# Antibody Fv design against a Corynebacterium ImmA/IrrE metallo-endopeptidase

The target is an ImmA/IrrE family metallo-endopeptidase from Corynebacterium, or possibly one domain of it. The site is largely helical and joins the N-terminal segment to a surface from the C-terminal half of the chain. All structures and binding outcomes here are computed predictions, not measurements.

Target sequence: MTKSLHDLATLHHIHITWHTGGPKGAWLPSTRQISLRADMSDTQTLCTLAHELGHALQRHHACSDGKQERQADKWAANTLITIDEYAQAELLHDGHPGAIADELGVTRHLVEAWQSIYENQLTLRKAA

Starting Fv: VH: EVQLVESGGGLVQPGKSLKLSCEASGFTDSRYIDHWVRQAPGRGLESVAYIRSSGSNPKYADAVKGRFTVSRDNAKNLLFLQMNILKSEDTAMYYCARREFLITYWGQGTMVTVSS VL: DIQMTQSPSSLPASLGDRVTINCQASQDIDQNLNWYQQKPGKAPKLLIYYGYILADGVPSRFSGSGSGRDSSFTISSLESEDIGSYYCQQYLVDPVTFGPGTKLEIK

Predicted complex (target, then binder):
Amino acid sequence: MTKSLHDLATLHHIHITWHTGGPKGAWLPSTRQISLRADMSDTQTLCTLAHELGHALQRHHACSDGKQERQADKWAANTLITIDEYAQAELLHDGHPGAIADELGVTRHLVEAWQSIYENQLTLRKAA
Amino acid sequence: EVQLVESGGGLVQPGKSLKLSCEASGFTDSRYIDHWVRQAPGRGLESVAYIRSSGSNPKYADAVKGRFTVSRDNAKNLLFLQMNILKSEDTAMYYCARREFLITYWGQGTMVTVSS
Amino acid sequence: DIQMTQSPSSLPASLGDRVTINCQASQDIDQNLNWYQQKPGKAPKLLIYYGYILADGVPSRFSGSGSGRDSSFTISSLESEDIGSYYCQQYLVDPVTFGPGTKLEIK
Repeated sequence: MTKSLHDLATLHHIHITWHTGGPKGAWLPSTRQISLRADMSDTQTLCTLAHELGHALQRHHACSDGKQERQADKWAANTLITIDEYAQAELLHDGHPGAIADELGVTRHLVEAWQSIYENQLTLRKAA
Repeated sequence: EVQLVESGGGLVQPGKSLKLSCEASGFTDSRYIDHWVRQAPGRGLESVAYIRSSGSNPKYADAVKGRFTVSRDNAKNLLFLQMNILKSEDTAMYYCARREFLITYWGQGTMVTVSS
Repeated sequence: DIQMTQSPSSLPASLGDRVTINCQASQDIDQNLNWYQQKPGKAPKLLIYYGYILADGVPSRFSGSGSGRDSSFTISSLESEDIGSYYCQQYLVDPVTFGPGTKLEIK
């Protein structure tokens, strides 16, 4: 259950709705809504909600560009993955992104986003 | 409504042991990290120990390593801090804190005084 | 561990003043930073998380900014209830670590 993310949305007057078909999620700034696709796994739903909250809390446009997509991924990665959790999962699974994602309960895409942000810091923590 | 309540503090002589407890209620998220954070009188906040919701791989501040043990009873929603070989510098208010993603919740604290 | 520093350590101010507290981390923490207020004898109270997001019930006169190694916390117009100690805290790397604190006083 992602109660704390739902509470965060409520605190900022962001309404979560559900849709069928189409994109996994959408941030709709004109109505302050996040819409999530109903047919996703719990993991996909969690990561999609975090990504769309990243758009909403950073006040992104409805038609986000590549920079805004990276900023939303960064917010989701910072929210869902800690460096210590990642380091342990990476060691256990010998760096395989899919296995790391399963261990952390997030999507592979989010693991890859996290890696691109924190790669140098992770190297320093492993050496220690 | 979420709540964290510490207990088990008190006055204890140097070299003795004390076990603190923290009861969590009203939480529904399954992924979180629990910390014990202490504050010596007139001093700042210091992380002492932490443990993930799974109970695996607890970590400790250097000042307490080898003397303190953090553990959990997930069936009872309890977090523990076993404090052995207590020293006067361990005198502090001890808080439990739970971080769920970005939001951290705190208990009210329990006072530990180590004095002869 | 990530070392955190704060400046100033003590900040006398008058009611209505704009107050700014600075926080520095020993490495890049991005926006993984909280700000806390603590009253004497009380548990710390979360004011701001992720560098700038106001916690539940926190007045809009409080704000946070910055990222990376440098962050700041601002009270736009000081009120008497704002007196206390303020701490920054990083949560990128466990254990979480705190700045040494800033004591805000009425002069």

Numbering is sequential along each chain. At the start, the heavy-chain loops reach target K3, S4, W75, T79, L80, D84, E85 and L104. The light-chain contacts include target L8, L11, L57, K74, W75, N78, Y118 and Q121. Each trial is built on the parent, the best design so far, and compared with it.

## Trial 1: heavy-chain S30T + R31P, light-chain Y50D

Predicted affinity falls sharply, and the parent stays. The variant has no reliable pose, so only the old contacts offer clues. Heavy-chain R31 in CDR-H1 forms a salt bridge with target E85 and hydrogen-bonds to the backbone of L80 and L104, which proline cannot do. Light-chain Y50 in CDR-L2 lies against target W75 and N78, a surface aspartate is probably too small to cover.

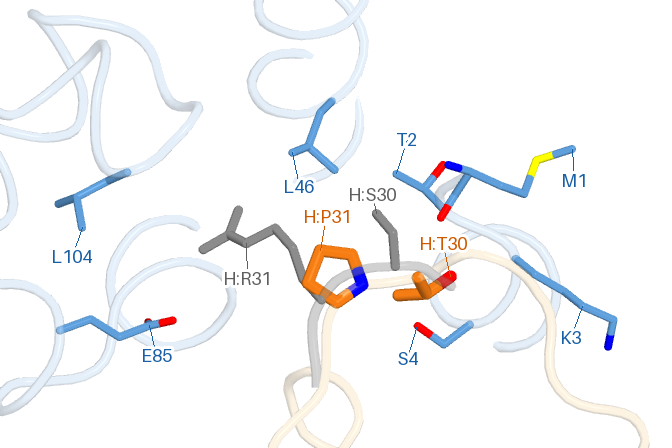
Heavy-chain R31P + S30T, laid onto the parent's pose near target M1, E85 and L104, with old side chains gray, new ones orange and target residues blue. Each close-up shows one of several predicted models, with close polar atoms joined by dashes; the text counts only contacts that most of the models share.

## Trial 2: light-chain N32L + A55L

These edits are predicted to stabilize the complex, and both carry forward. In CDR-L1, light-chain position 32 trades a hydrogen bond to target Y118 for packing against N78. Light-chain L55 in CDR-L2 just reaches target L11, and its neighbor D56 gains a hydrogen bond to target H13. Added nonpolar contact may explain the gain.

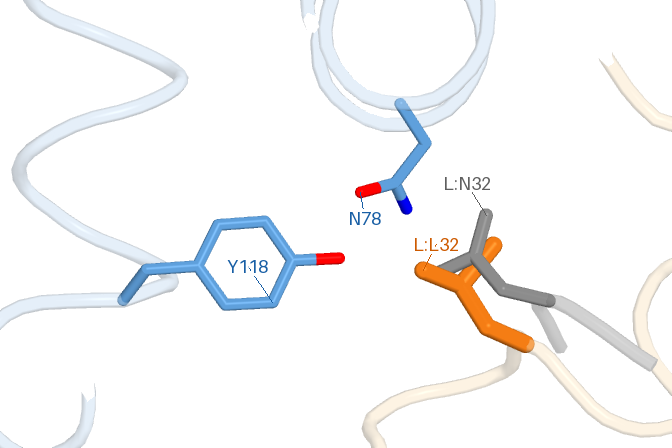
Light-chain N32L beside target N78 and Y118.

## Trial 3: light-chain Q31N + L55A

The variant scores below the parent and is dropped. Both side chains get shorter, ending the faint contacts of light-chain Q31 with target K74 and of light-chain L55 with target L11. The bond from light-chain D56 to target H13 also goes. This suggests leucine is useful at position 55, although Q31N could contribute to the loss.

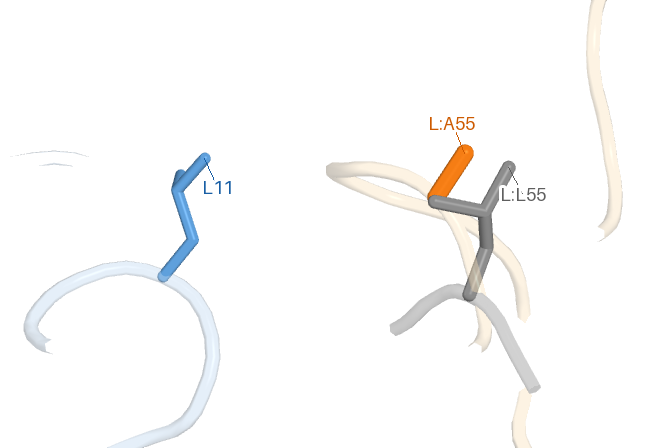
Light-chain L55A beside target L11.

## Trial 4: heavy-chain D29Q + R52N, light-chain Y50M

This combination is predicted to destabilize the complex severely and is discarded, with no dependable pose to inspect. In this parent, heavy-chain D29 has no stable contact, while R52 in CDR-H2 pairs with target D84. Asparagine removes that positive charge. Methionine at light-chain 50 lacks both the ring that meets target W75 and a hydroxyl to bond with N78.

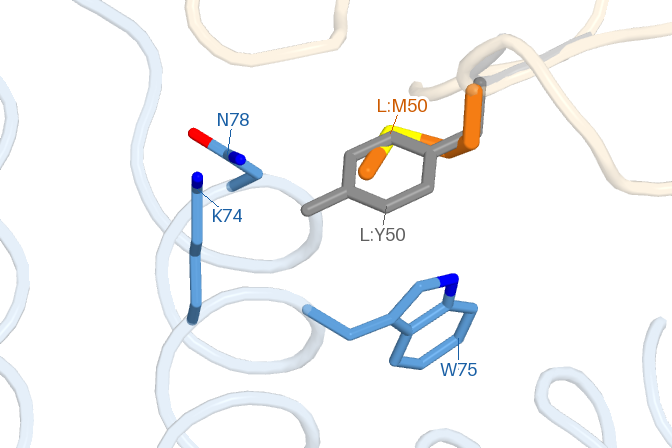
Light-chain Y50M, laid onto the parent's pose by target K74, W75 and N78.

## Trial 5: heavy-chain N57S + F101A, light-chain D30N

Predicted affinity rises, and the variant becomes the parent. Heavy-chain A101 in CDR-H3 only grazes target M1 and T79, where phenylalanine packed, while heavy-chain D29 and E100 gain hydrogen bonds to the target's M1 backbone and S4, respectively. Light-chain position 30 gives up a salt bridge with target K74 and a bond to N78, resting on Y118 instead. Heavy-chain position 57 stays clear of the target. Removing bulk may let the heavy-chain loops settle against the N-terminus, but no edit is tested alone.

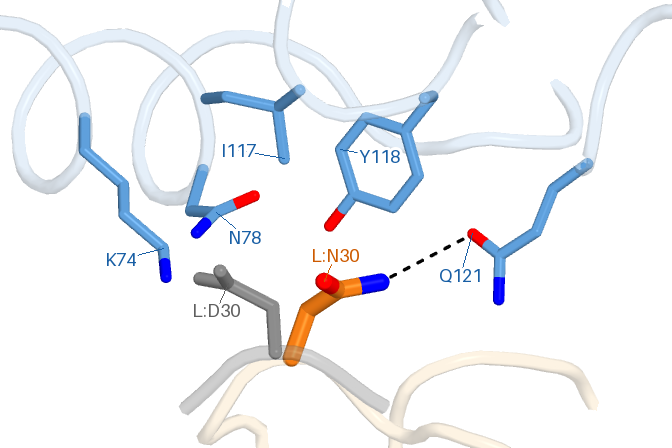
Light-chain D30N among target K74, N78, Y118 and Q121.

## Trial 6: heavy-chain R52F + L102P, light-chain Q31S + V93Y

The design scores far below the parent, which is retained. Heavy-chain F52 lies against target D84, E85 and Q88, replacing a salt bridge with a nonpolar ring beside acids. Heavy-chain position 102 in CDR-H3 leaves target W75 and T79 for L8, and light-chain S31 no longer reaches target K74. Light-chain Y93 gains packing on target I83 and a bond to Q121, apparently too little to compensate.

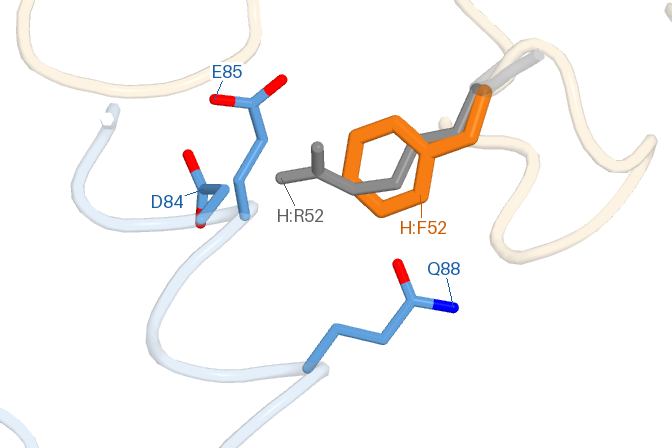
Heavy-chain R52F by target D84, E85 and Q88, with the old binder laid onto the new pose.

## Trial 7: heavy-chain L102M, light-chain L32I + Y50H

Predicted affinity drops steeply, so the edits are set aside. No trustworthy pose emerges. The substitutions look conservative, but all fall on one patch: heavy-chain L102 covers target W75 and T79, light-chain L32 meets N78, and light-chain Y50 spans W75 and N78. The patch may depend on side-chain shape as well as chemical class.

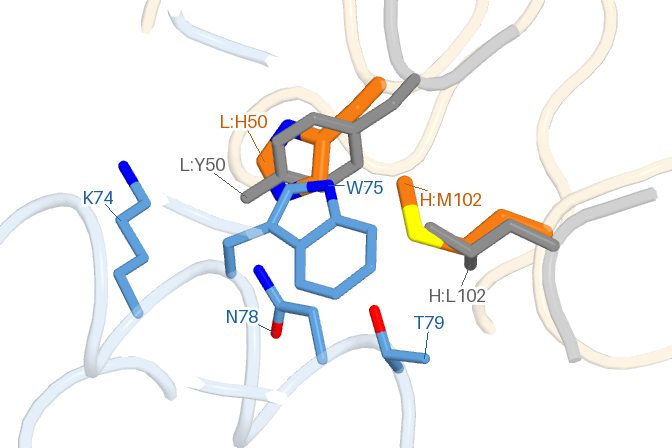
Heavy-chain L102M and light-chain Y50H around target W75, N78 and T79.

## Trial 8: heavy-chain R52S, light-chain D28I + L55P + L92F

The set is predicted to destabilize the complex greatly and is not kept. Its placement is uncertain. Serine cannot preserve the salt bridge from heavy-chain R52 to target D84. In the parent, light-chain D28 bonds through its backbone to target Q121, and light-chain L55 and L92 pack against target L11 and Y118. Proline could distort CDR-L2 and phenylalanine could crowd Y118, but the effects cannot be separated.

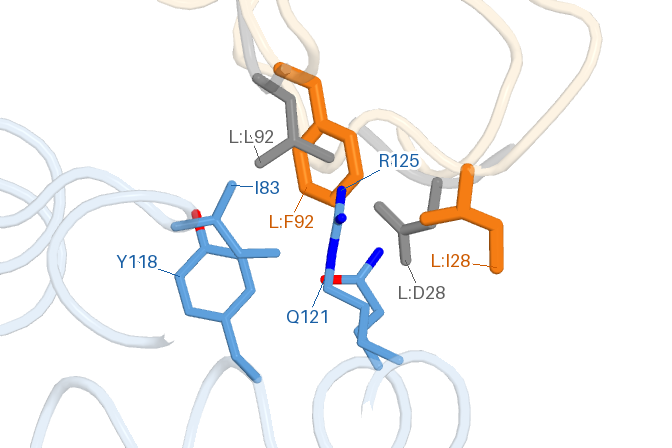
Light-chain L92F + D28I, laid onto the parent's pose near target I83, Y118, Q121 and R125.

## Trial 9: heavy-chain I33E, light-chain D94N + V96Y

This variant scores above the parent and replaces it. In CDR-L3, light-chain D94 sat close to target D84, acid against acid, and the neutral asparagine now hydrogen-bonds to it. That plausibly helps, yet heavy-chain E33 puts a new negative charge near the same aspartate, so charge relief is an incomplete explanation. Light-chain position 96 has no lasting contact before or after.

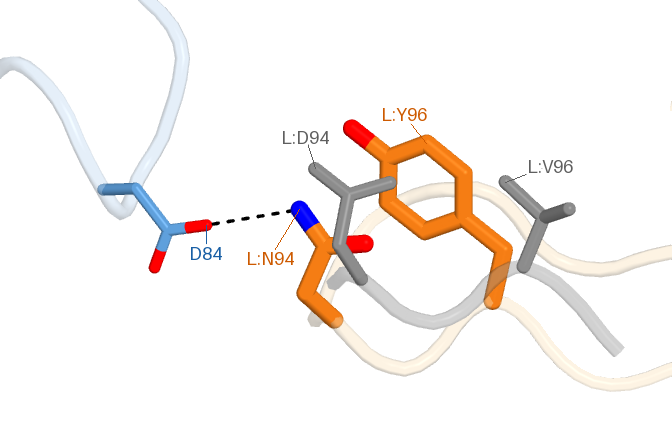
Light-chain D94N + V96Y near target D84.

## Trial 10: heavy-chain R52A + I103Q, light-chain Y50D + Y52L

Predicted affinity falls a long way, leaving the parent in place. Heavy-chain position 52 loses the hydrogen bond it now makes to target Q88, and polar Q103 only brushes target L8, where isoleucine packed. Light-chain D50 bonds to target W75 but no longer covers W75 and N78, while light-chain position 52 remains marginal near target L57. Lost packing probably outweighs the new contacts.

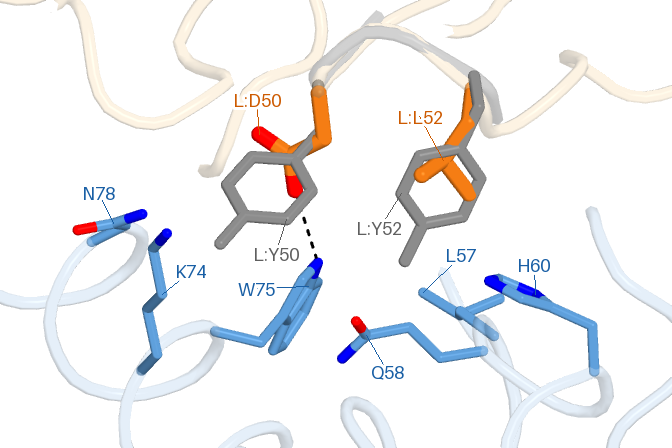
Light-chain Y50D + Y52L near target L57, Q58, W75 and N78.

## Trial 11: heavy-chain I103R, light-chain N30G

The pair scores far below the parent and is dropped. In CDR-H3, a charged arginine replaces the isoleucine packed against target L8 and only skims L8 and L11, likely a poor match for these leucines. Glycine at light-chain 30 loses the asparagine's packing on target Y118 and its bond to Q121. Either loss could matter.

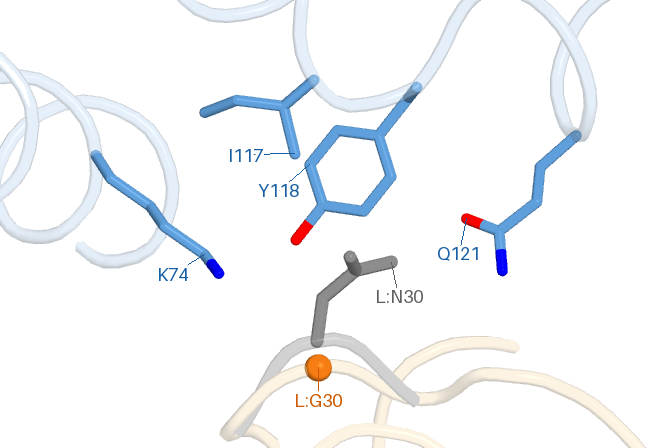
Light-chain N30G near target K74, Y118 and Q121.

## Trial 12: heavy-chain P58I, light-chain V93L

Predicted affinity is essentially unchanged, and the parent stays. Light-chain L93 in CDR-L3 packs against target I83, which valine only grazed, and heavy-chain R52 gains contact with target E85. Heavy-chain position 58 remains off the interface. The extra packing brings no evident benefit in this pairing.

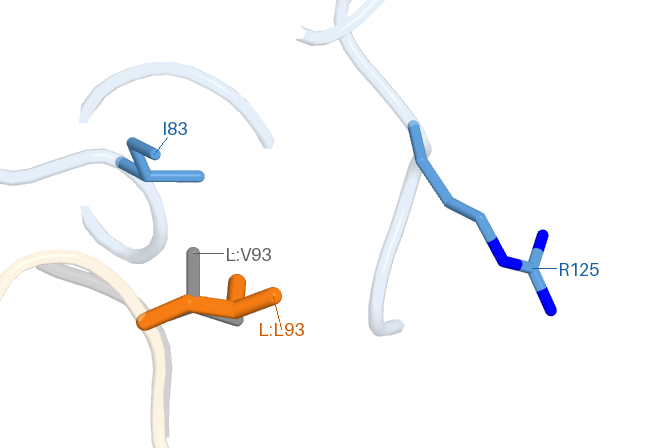
Light-chain V93L beside target I83 and R125.

## Trial 13: heavy-chain D29S + S30D + I103V

The variant scores about level with the parent and is not adopted. Heavy-chain S29 keeps a hydrogen bond to target S4 but loses the aspartate's hold on M1, which heavy-chain D30 only brushes. The smaller heavy-chain V103 weakens contact with target L8. These edits may each be neutral, or their effects may cancel.

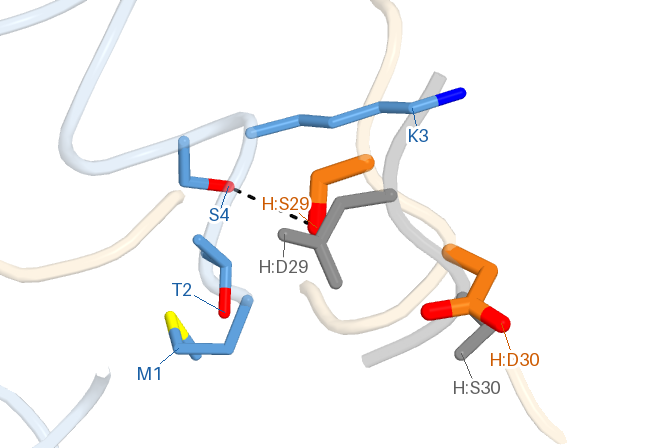
Heavy-chain D29S + S30D along target M1, T2, K3 and S4.

## Trial 14: heavy-chain R99L, light-chain Y50D + L55D

These edits are predicted to destabilize the complex strongly, and none carries forward. No pose is reliable enough to read. The parent's heavy-chain R99 only lightly touches target N78 and T82. Light-chain Y50D again removes the ring from target W75 and N78, and L55D puts a charge where leucine grazed target L11. Both aspartates seem ill suited to surfaces that nonpolar groups had covered.

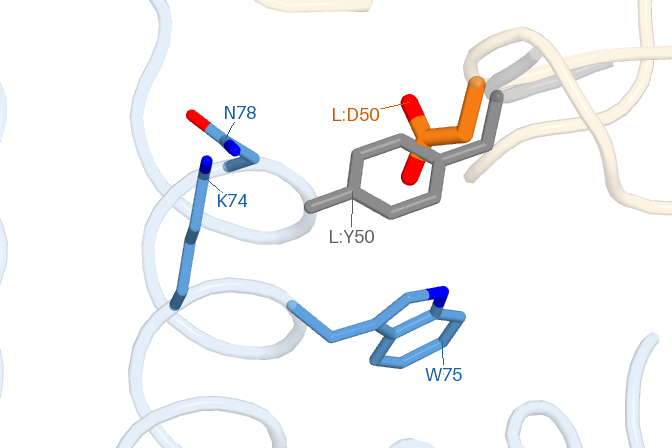
Light-chain Y50D, laid onto the parent's pose by target K74, W75 and N78.

## Trial 15: heavy-chain T28Y + E100T

Predicted affinity falls heavily, and the parent is retained. Heavy-chain Y28 packs against target K3 as threonine did, and heavy-chain T100 bonds through its backbone to target S4. However, heavy-chain D29 loses target M1 and ends up near the like-charged D7. A shift of CDR-H1 may be responsible, though the contacts do not fully explain so large a drop.

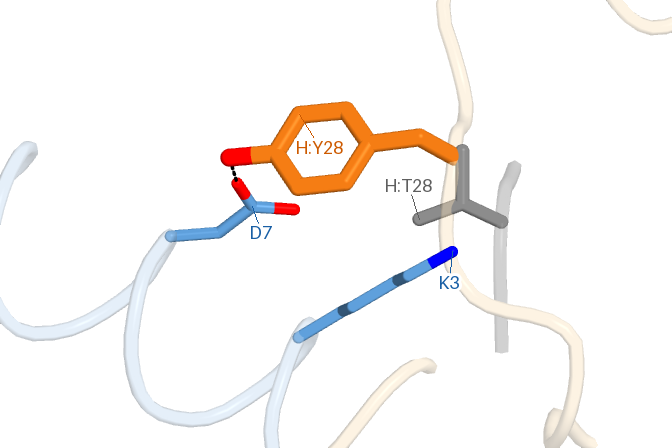
Heavy-chain T28Y beside target K3 and D7.

## Trial 16: heavy-chain D29S + S30D, light-chain G51T + Y52S

The variant scores above the parent and takes its place. Heavy-chain S29 bonds to target S4, heavy-chain T28 gains a bond to target D7, and light-chain N30 gains a backbone bond to target N78. Heavy-chain D30 and light-chain T51 and S52 make no persistent contact, so the tyrosine's slight touch on target L57 and Q58 is gone. The same heavy-chain pair made no difference in trial 13. Either I103V masked a benefit there, or the CDR-L2 edits help indirectly here.

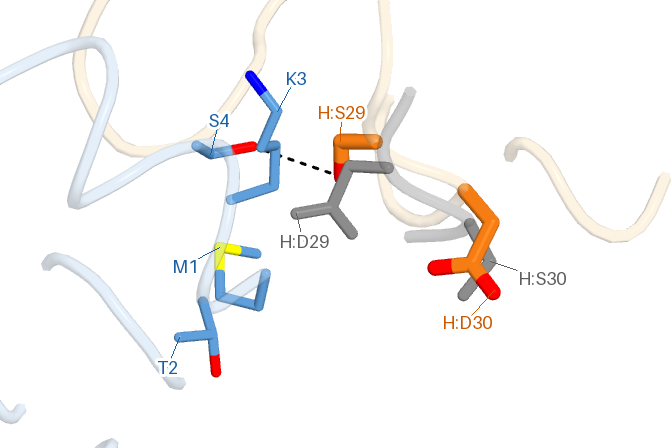
Heavy-chain D29S + S30D along target M1, T2, K3 and S4.

## The resulting design

The best design overall combines the edits of trials 2, 5, 9 and 16. Its predicted affinity is far above that of the start, and its interface is modelled with confidence.

Final Fv: VH: EVQLVESGGGLVQPGKSLKLSCEASGFTSDRYEDHWVRQAPGRGLESVAYIRSSGSSPKYADAVKGRFTVSRDNAKNLLFLQMNILKSEDTAMYYCARREALITYWGQGTMVTVSS VL: DIQMTQSPSSLPASLGDRVTINCQASQDINQLLNWYQQKPGKAPKLLIYYTSILLDGVPSRFSGSGSGRDSSFTISSLESEDIGSYYCQQYLVNPYTFGPGTKLEIK

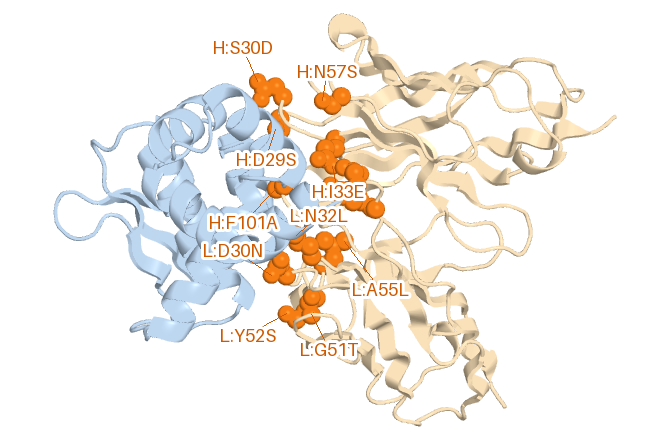
The whole final complex, with the target pale blue, the binder pale orange and side chains that differ from the start as orange spheres.

## What the target wants

The predictions favor close packing over target W75, N78 and T79, supplied by a tyrosine at light-chain 50 and leucines at light-chain 32 and heavy-chain 102. Target L8 and L11 appear to suit aliphatic side chains at heavy-chain 103 and light-chain 55. Target Y118 is covered by light-chain L92 and a neutral N30.

Around target D84, E85 and Q88, the predictions favor arginines at heavy-chain 31 and 52, with hydrogen-bond donors at heavy-chain Y50 and light-chain N94. An acid at heavy-chain 33 is tolerated there. At the target's N-terminus, the small hydroxyl side chains of heavy-chain T28 and S29 serve D7 and S4, and heavy-chain 101 can be as small as alanine.

The predictions argue against replacing light-chain Y50 or heavy-chain R52, since every variant that does so scores far below its parent. Polar or charged groups facing target L8 and L11, and new prolines in the contacting loops, also accompany large predicted losses. Every trial combines edits, so these preferences are inferred patterns rather than isolated effects.